Client: How can a nanobody grip a helical surface where greasy methionine, isoleucine and leucine side chains lie beside polar and acidic ones? My target is subunit IIA of the Enterococcus PTS lactose/cellobiose transporter.

Target: MNQEQLEAVMGLIIHSGNAKSDAMEAISAAKNSDFKQAKERMKSAEAAIVEAHHAQTTMLTNEAQGIAAEITLLTIHSQDHLMTAIAFCDLAKEIIAIHQRIE

Starting nanobody: QVKLQQSGGGLVQPGGSLRLSCAASESISNFDLMGWYRQAPGNQRELVATILRAGLTAYADSVKGRFTISRDNAKNTVYLQMNNLEPGDTAVYYCNLVLFPRGGRAKYYWGQGTQVTVSS

Computed backbone of the complex, before any changes:
């Protein structure tokens, strides 16, 4: 991979990882009835998803212009990180909502 | 705190080989990303090779087929095997470990750097 492609792939993995970590912290806060902190952590998780999406958009734009990235297990894995982070954040919101109702 | 100790650099002739080592003060199986960067004088630091927790690897085009990243979890050490070295490989090499903690942003740990000089 060239440096731009490596950086995009690493950015996908890193920002998706940050999103999952923040969402886990939000769930932990909700378990302790700290719903203000849970909301703050989810806001940070969503911001990290936006950053990961920017890295994916760069890769998609380059491919549409004929500058396709090398497809490897690593590039596929980076997409899995983004997709699982999005799903995890959506589920984390539901888990927080459940904790709010059972208070 | 995690500390990284690098070794294995030095002076080598073109076509030669070196193996860089990066020993961590705790288990490397806990880290999500491990990698090697290099910085030649006057240049930006560039990613050379990376290995993920799952064992997937990627390489910069400039080193593909010549360099191999590996790890030994029992020794808490990440390696870079460098074969068929060229003068353009002359740089300071840095190891990097990345951890995604459950309660925070990614944490980056850097080794102290190891000089590699490829000269006749």
């Amino acid at each position: 991979m060239n440096q731009e492609q490596l950086e995009a792939v690493m950015g996908l993995i890193i920002h998706s990882g940050n999103a999952k970590s923040d969402a886990m912290e939000a769930i932990s806060a909700a378990k302790n009835s700290d719903f203000k902190q849970a909301k703050e952590r989810m806001k940070s998780a969503e911001a990290a998803i936006v950053e990961a999406h920017h890295a994916q958009t760069t890769m998609l734009t380059n491919e549409a212009q004929g500058i396709a990235a090398e497809i490897t297990l690593l590039t596929i894995h980076s997409q899995d990180h983004l997709m699982t982070a999005i799903a995890f954040c959506d589920l984390a919101k539901e888990i927080i909502a459940i904790h709010q109702r059972i208070e | 705190q995690v500390k990284l100790q690098q070794s294995g650099g030095g002076l080598v002739q073109p076509g030669g080989s070196l193996r860089l080592s990066c020993a961590a003060s705790e288990s490397i199986s806990n880290f999500d990303l491990m990698g090697w960067y290099r910085q030649a004088p006057g240049n930006q630091r560039e990613l050379v090779a990376t290995i993920l927790r799952a064992g997937l690897t990627a390489y910069a085009d400039s080193v593909k087929g010549r360099f191999t990243i590996s790890r030994d979890n029992a020794k808490n050490t990440v390696y870079l095997q460098m074969n068929n070295l060229e003068p353009g490989d002359t740089a300071v090499y840095y190891c990097n470990l990345v951890l995604f903690p459950r309660g925070g942003r990614a944490k980056y740990y850097w080794g102290q750097g190891t000089q590699v000089t490829v000269s006749s």

Consultant: It has to cover the hydrocarbon without stranding polar groups. Every structure and outcome here is computed, with no experiment to confirm it. Numbering is sequential along each chain, not by antibody convention. Swapped residues are the binder's, and the partners they touch are the target's. Each mutant faces the baseline, the best design so far.

Client: What about Arg102Phe with Gly104Lys in CDR3? Arg102 grazes Ser21, Met24 and Glu25, and the Gly104 backbone hydrogen-bonds to Ser21.

Consultant: This mutant is inferior by the score. It has no reliable docked position, so the cause is unclear.

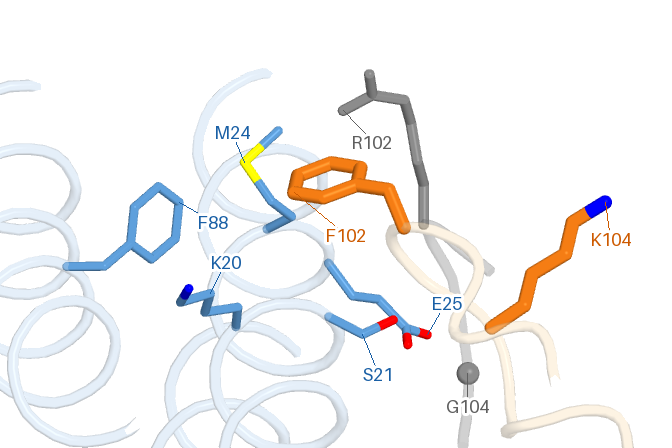
Arg102Phe and Gly104Lys are overlaid on the earlier pose near target Ser21, Met24 and Glu25, with old side chains gray, new ones orange and target residues blue. Each close-up shows one of several predicted models, with close polar atoms joined by dashes; the text follows the consensus of the predictions, so the two can differ.

Client: And Phe100Ser with Gly104Tyr? Phe100 rests on Ile13, Ile14 and Gly17, while Gly104 bonds to Ser21.

Consultant: Inferior too, and its placement is uncertain. Losing the ring's coverage or the glycine's flexibility could be responsible.

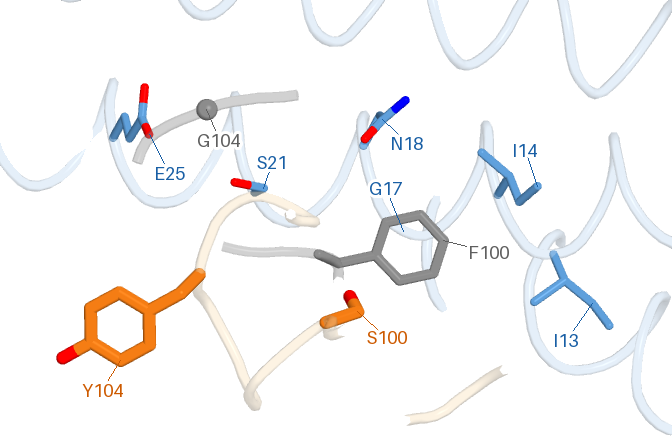
Phe100Ser and Gly104Tyr appear beside target Ile13, Ile14, Gly17 and Ser21.

Client: Leu33 in CDR1 covers Met10, Ile13 and Ile14, and Ala58 in CDR2 meets Leu74. How do Leu33Gln and Ala58Thr fare?

Consultant: The score rates the pair inferior. No dependable complex emerges, but an amide plausibly suits that greasy patch poorly.

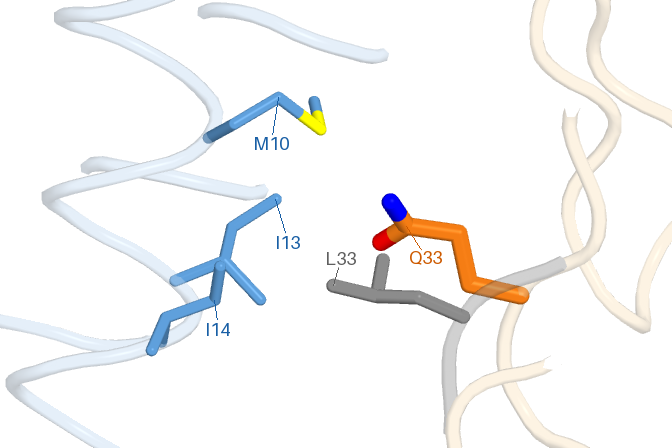
Leu33Gln is shown with target Met10, Ile13 and Ile14.

Client: What of Thr57Ser with Pro101Thr? Thr57 skims Leu74, and the Pro101 backbone bonds to Ser21.

Consultant: Inferior, so the starting design remains the baseline. The new contacts cannot be trusted; perhaps proline helps shape CDR3.

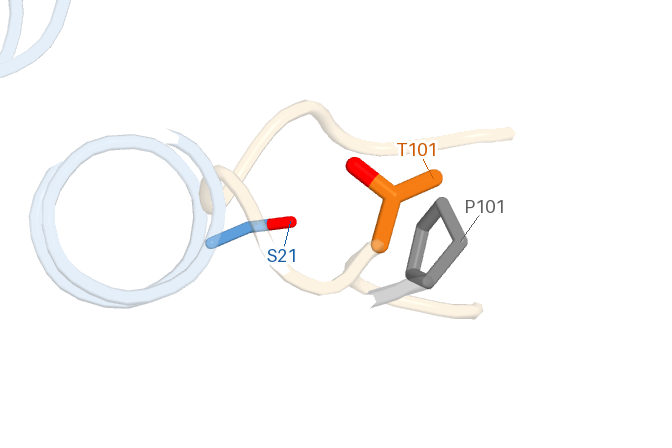
Pro101Thr is overlaid on the earlier pose beside target Ser21.

Client: Take Leu33Ile with Gly103Ser. Leu33 lies on Met10, Ile13 and Ile14, while Gly103 brushes Ser21 and Glu25.

Consultant: That is superior by the score, and both swaps carry forward. Ile33 packs against Met10, and Ser103 still only brushes the same pair, so the contacts don't explain the gain.

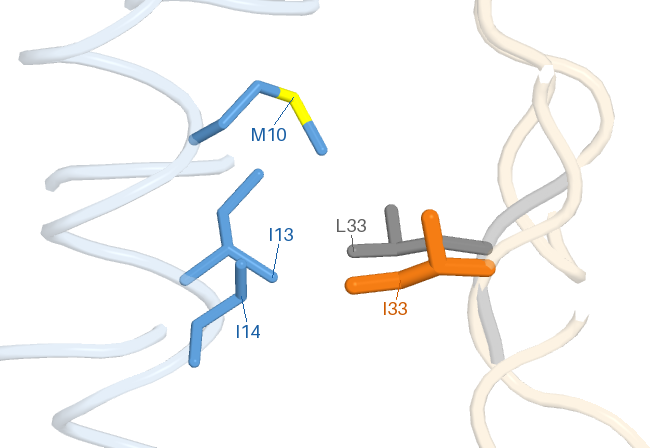
Leu33Ile faces target Met10, Ile13 and Ile14.

Client: In CDR2, Leu52 now touches Leu74, and Ala54 has no steady partner. What do Leu52Val and Ala54Val do?

Consultant: They give a superior mutant, which becomes the baseline. Val52 keeps Leu74 and Val54 reaches His77, though binder Ala58 leaves Leu74. Added cover on the histidine ring may help, but neither swap is isolated.

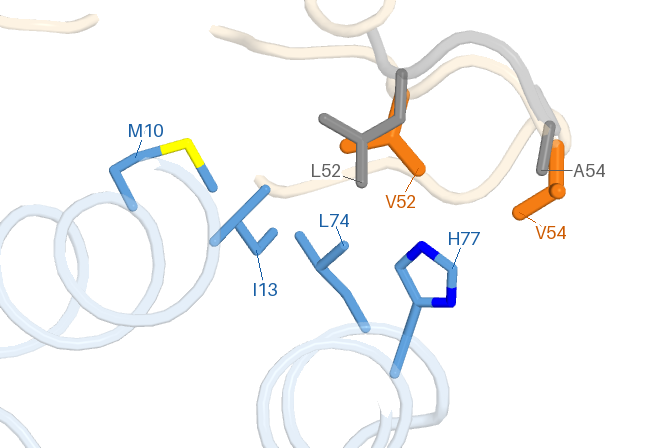
Leu52Val and Ala54Val are drawn with target Leu74 and His77.

Client: Next, Ile33Ser with Val52Gln? In this baseline Ile33 leans on Ile13, and Val52 on Leu74.

Consultant: Far inferior by the score. Ser33 scarcely reaches Met10, while Gln52 stays against Leu74. Two polar side chains probably make poor partners for this hydrophobic surface.

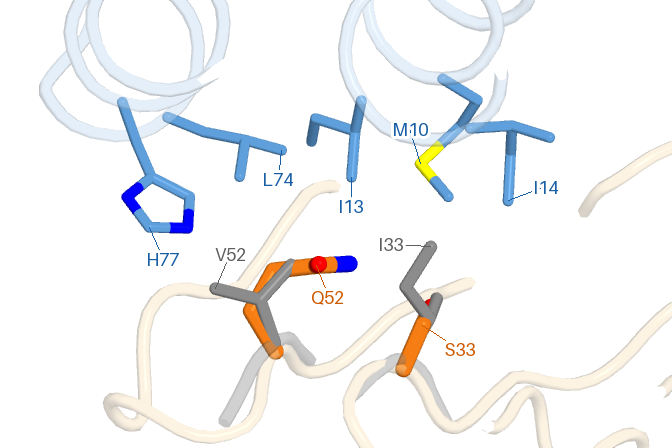
Ile33Ser and Val52Gln appear with target Met10, Ile13 and Leu74.

Client: How about Ala58Trp with Ala106Ser? Ala58 now touches Met1, and the Ala106 backbone bonds to Asn18.

Consultant: It is inferior by a wide margin, with no credible docking. Tryptophan may be too bulky beside the target's N-terminus, though the serine could contribute.

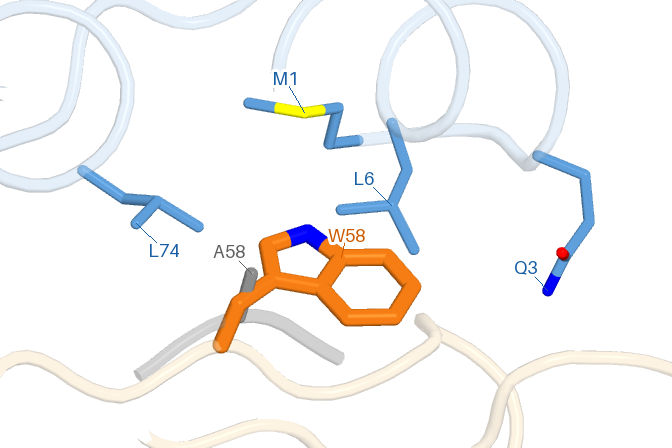
Ala58Trp is shown among target Met1, Gln3, Leu6 and Leu74.

Client: And Val52Leu with Tyr108Arg? Val52 contacts Leu74, and Tyr108 in CDR3 just grazes Ile14.

Consultant: The result is inferior. Leu52 touches Ile13 as well as Leu74, and Arg108 grazes Ile14. A charge near that isoleucine might cost more than the extra packing returns.

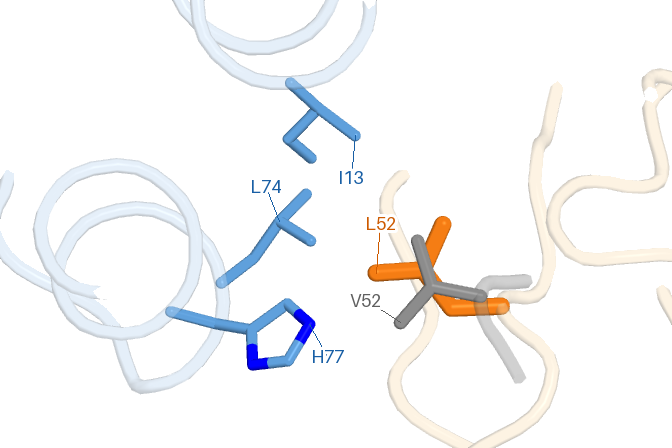
Val52Leu sits near target Ile13, Leu74 and His77.

Client: Suppose Val52Gln comes with Arg102Thr. Val52 rests on Leu74, while Arg102 skims Ser21 and Met24.

Consultant: By the score, that is inferior. Gln52 touches Leu74 and His77, Thr102 stays peripheral, and binder Val54 loses His77. Glutamine may be displacing a better, nonpolar partner for the ring.

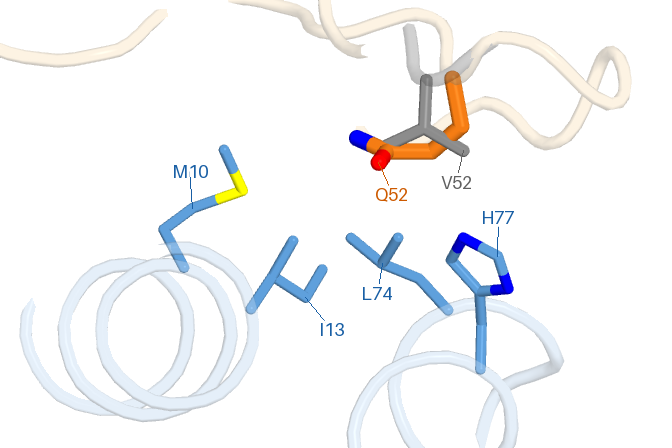
Val52Gln is drawn beside target Leu74 and His77.

Client: What happens with Phe100Asn and Arg102Ser? Phe100 covers Ile13, Ile14 and Gly17, and Arg102 hardly reaches Ser21 and Met24.

Consultant: The mutant is superior, and both swaps stay. Asn100 hydrogen-bonds to Asn18 and the Ile14 backbone while touching Gly17, and the Ser102 backbone bonds to Ser21. Binder Val98 gains Ile14, and framework Glu46 gains Gln3. An amide plausibly fits where the helix turns from greasy to polar, reaching partners that the earlier, shorter Ser100 might miss. Either swap could carry the gain, however.

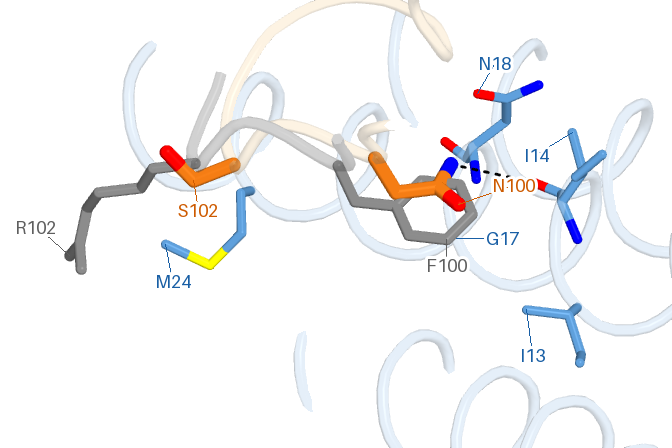
Phe100Asn and Arg102Ser appear with target Ile14, Gly17, Asn18 and Met24.

Client: Ile33 now spans Met10, Ile13 and Ile14, and the Ala106 backbone holds Asn18. What about Ile33Trp with Ala106Met?

Consultant: Inferior by the score. Trp33 covers Val9, Met10 and Ile13, and Met106 keeps the bond while packing against Ile14, Gly17 and Asn18. But binder Thr50 loses Met10, and Asn100 loses Gly17 and its Ile14 bond. The added bulk seems to unseat neighbors.

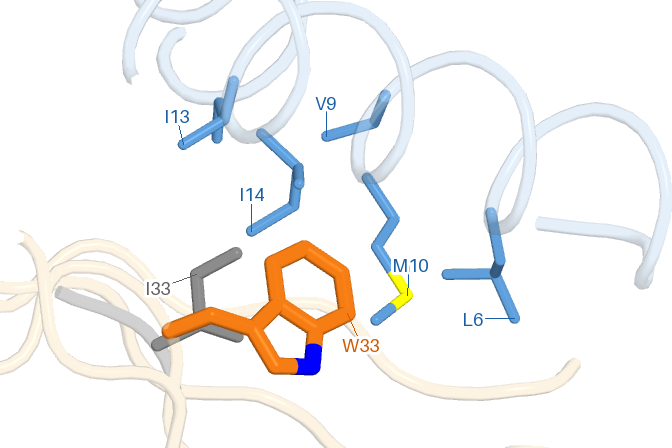
Ile33Trp is shown against target Val9, Met10, Ile13 and Ile14.

Client: Then Val52Ile with Ser103Gln? Val52 meets Leu74, and Ser103 now hydrogen-bonds to Glu25.

Consultant: They come out about level, so the baseline stands. Ile52 adds His77, Gln103 touches Glu25 without the bond, and binder Ser102 loses its Ser21 bond. Extra packing may offset the lost hydrogen bonds.

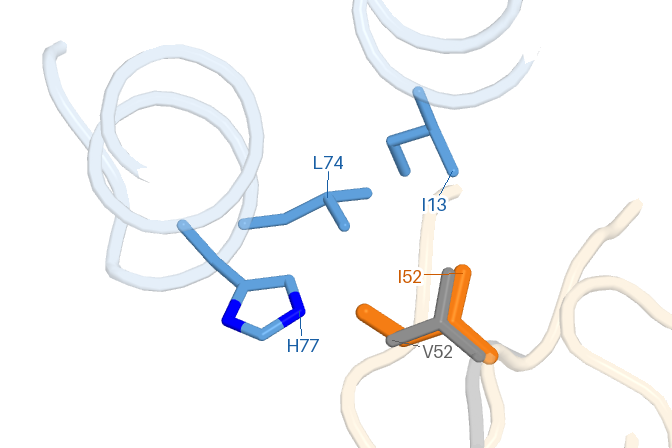
Val52Ile lies near target Ile13, Leu74 and His77.

Client: And Thr57Phe with Tyr59Leu? Thr57 brushes Leu74, and Tyr59 pairs backbone to backbone with Met1.

Consultant: The score is essentially unchanged, and neither is kept. Both contacts persist, although binder Glu46 and Thr50 lose their packing. A backbone bond presumably depends little on its side chain.

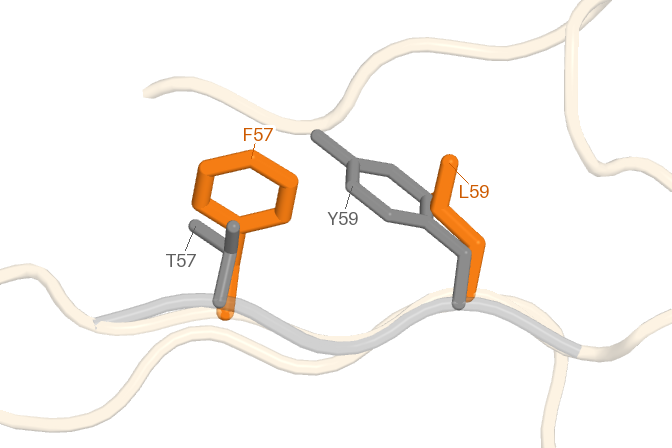
Thr57Phe and Tyr59Leu are shown with no target residue near enough to draw.

Client: Consider Ile33Met with Gly104Met. Ile33 covers Met10, Ile13 and Ile14, and the Gly104 backbone bonds to Ser21 and Glu25.

Consultant: That pair is inferior. Met33 keeps those partners, but Met104 bonds only to Ser21. Despite some new packing elsewhere, binder Asn100 loses its bond to Ile14 and Ser102 its bond to Ser21. Glycine may permit the turn that aligns these bonds, which fits the earlier lysine and tyrosine mutants.

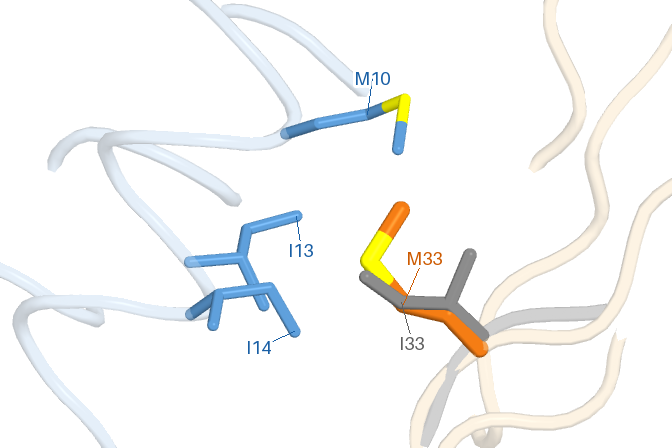
Ile33Met faces target Met10, Ile13 and Ile14.

Client: How does Leu56Trp with Tyr108Arg do? Leu56 in CDR2 lies across Leu73, Leu74 and His77, and Tyr108 now packs against Ile14.

Consultant: It ranks as inferior. Trp56 keeps the same partners, Arg108 only grazes Ile14, and binder Asn100 loses its Asn18 bond. Arg108 appears in two inferior mutants, which casts suspicion on it without isolating it.

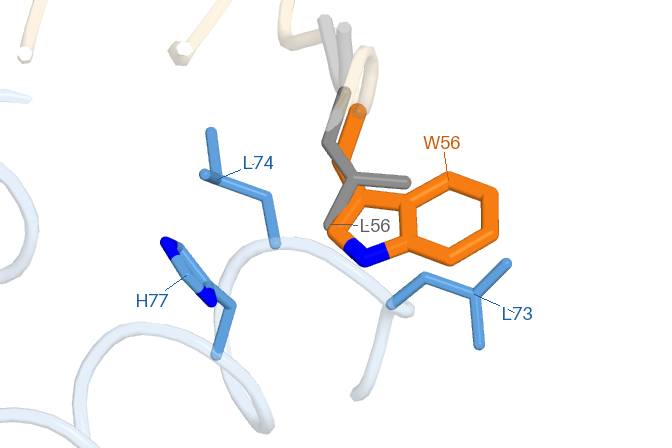
Leu56Trp is drawn with target Leu73, Leu74 and His77.

Client: What about Thr50Arg with Val54Ile in CDR2? Thr50 touches Met10, and Val54 touches His77.

Consultant: The score finds it far inferior. Both positions keep their partners, while framework Leu47 gains Glu7 and Glu46 loses Gln3, which hardly explains the drop. Burying a long, charged side chain against Met10 is a plausible cause.

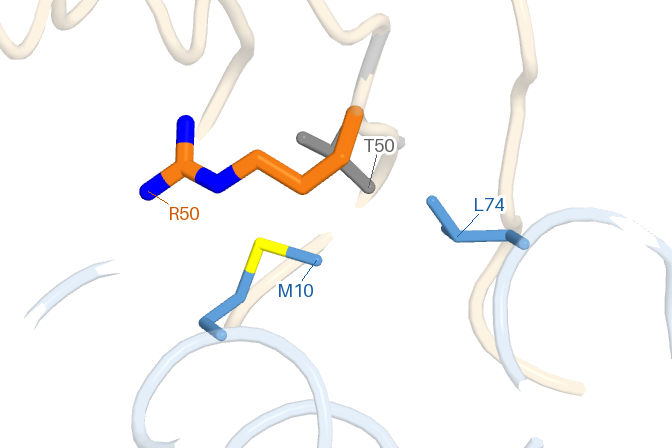
Thr50Arg appears beside target Met10 and Leu74.

Client: Which design is best overall?

Consultant: The one carrying Leu33Ile, Leu52Val, Ala54Val, Phe100Asn, Arg102Ser and Gly103Ser. It is far superior to the start by the score, and its interface is predicted with confidence.

Final nanobody: QVKLQQSGGGLVQPGGSLRLSCAASESISNFDIMGWYRQAPGNQRELVATIVRVGLTAYADSVKGRFTISRDNAKNTVYLQMNNLEPGDTAVYYCNLVLNPSSGRAKYYWGQGTQVTVSS

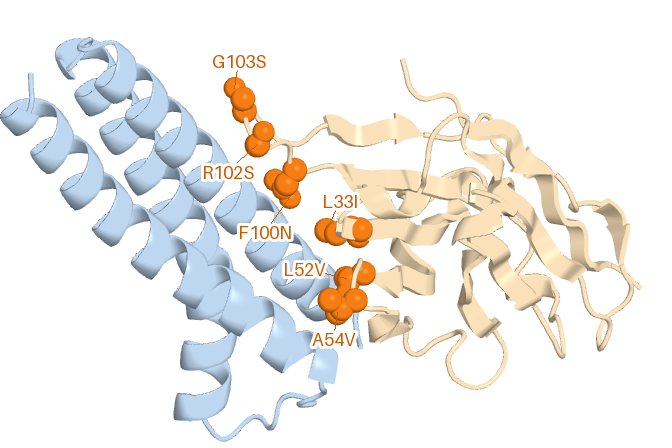
The whole final complex shows the target in pale blue, the binder in pale orange and the changed side chains as orange spheres.

Client: So what does this target want from a binder?

Consultant: The predictions favor modest aliphatic side chains on its greasy patches: binder Ile33 on Met10, Ile13 and Ile14, and binder Val52, Val54 and Leu56 over Leu73, Leu74 and His77. Binder Thr50 and Ala58 appear best left small.

Along the target's polar stretch, they favor compact hydrogen-bonding residues in CDR3: Asn100 for Asn18, and Ser102, Ser103 and Gly104 for Ser21 and Glu25. The modelled interface also keeps salt bridges from binder Arg105 to Asp22 and binder Lys64 to Glu70, plus backbone bonds to target Met1.

They disfavor polar side chains at binder positions 33 and 52, arginine at 50 or 108, tryptophan at 33, 56 or 58, and replacing Gly104. Because the swaps come in pairs, each single-position preference remains an inference.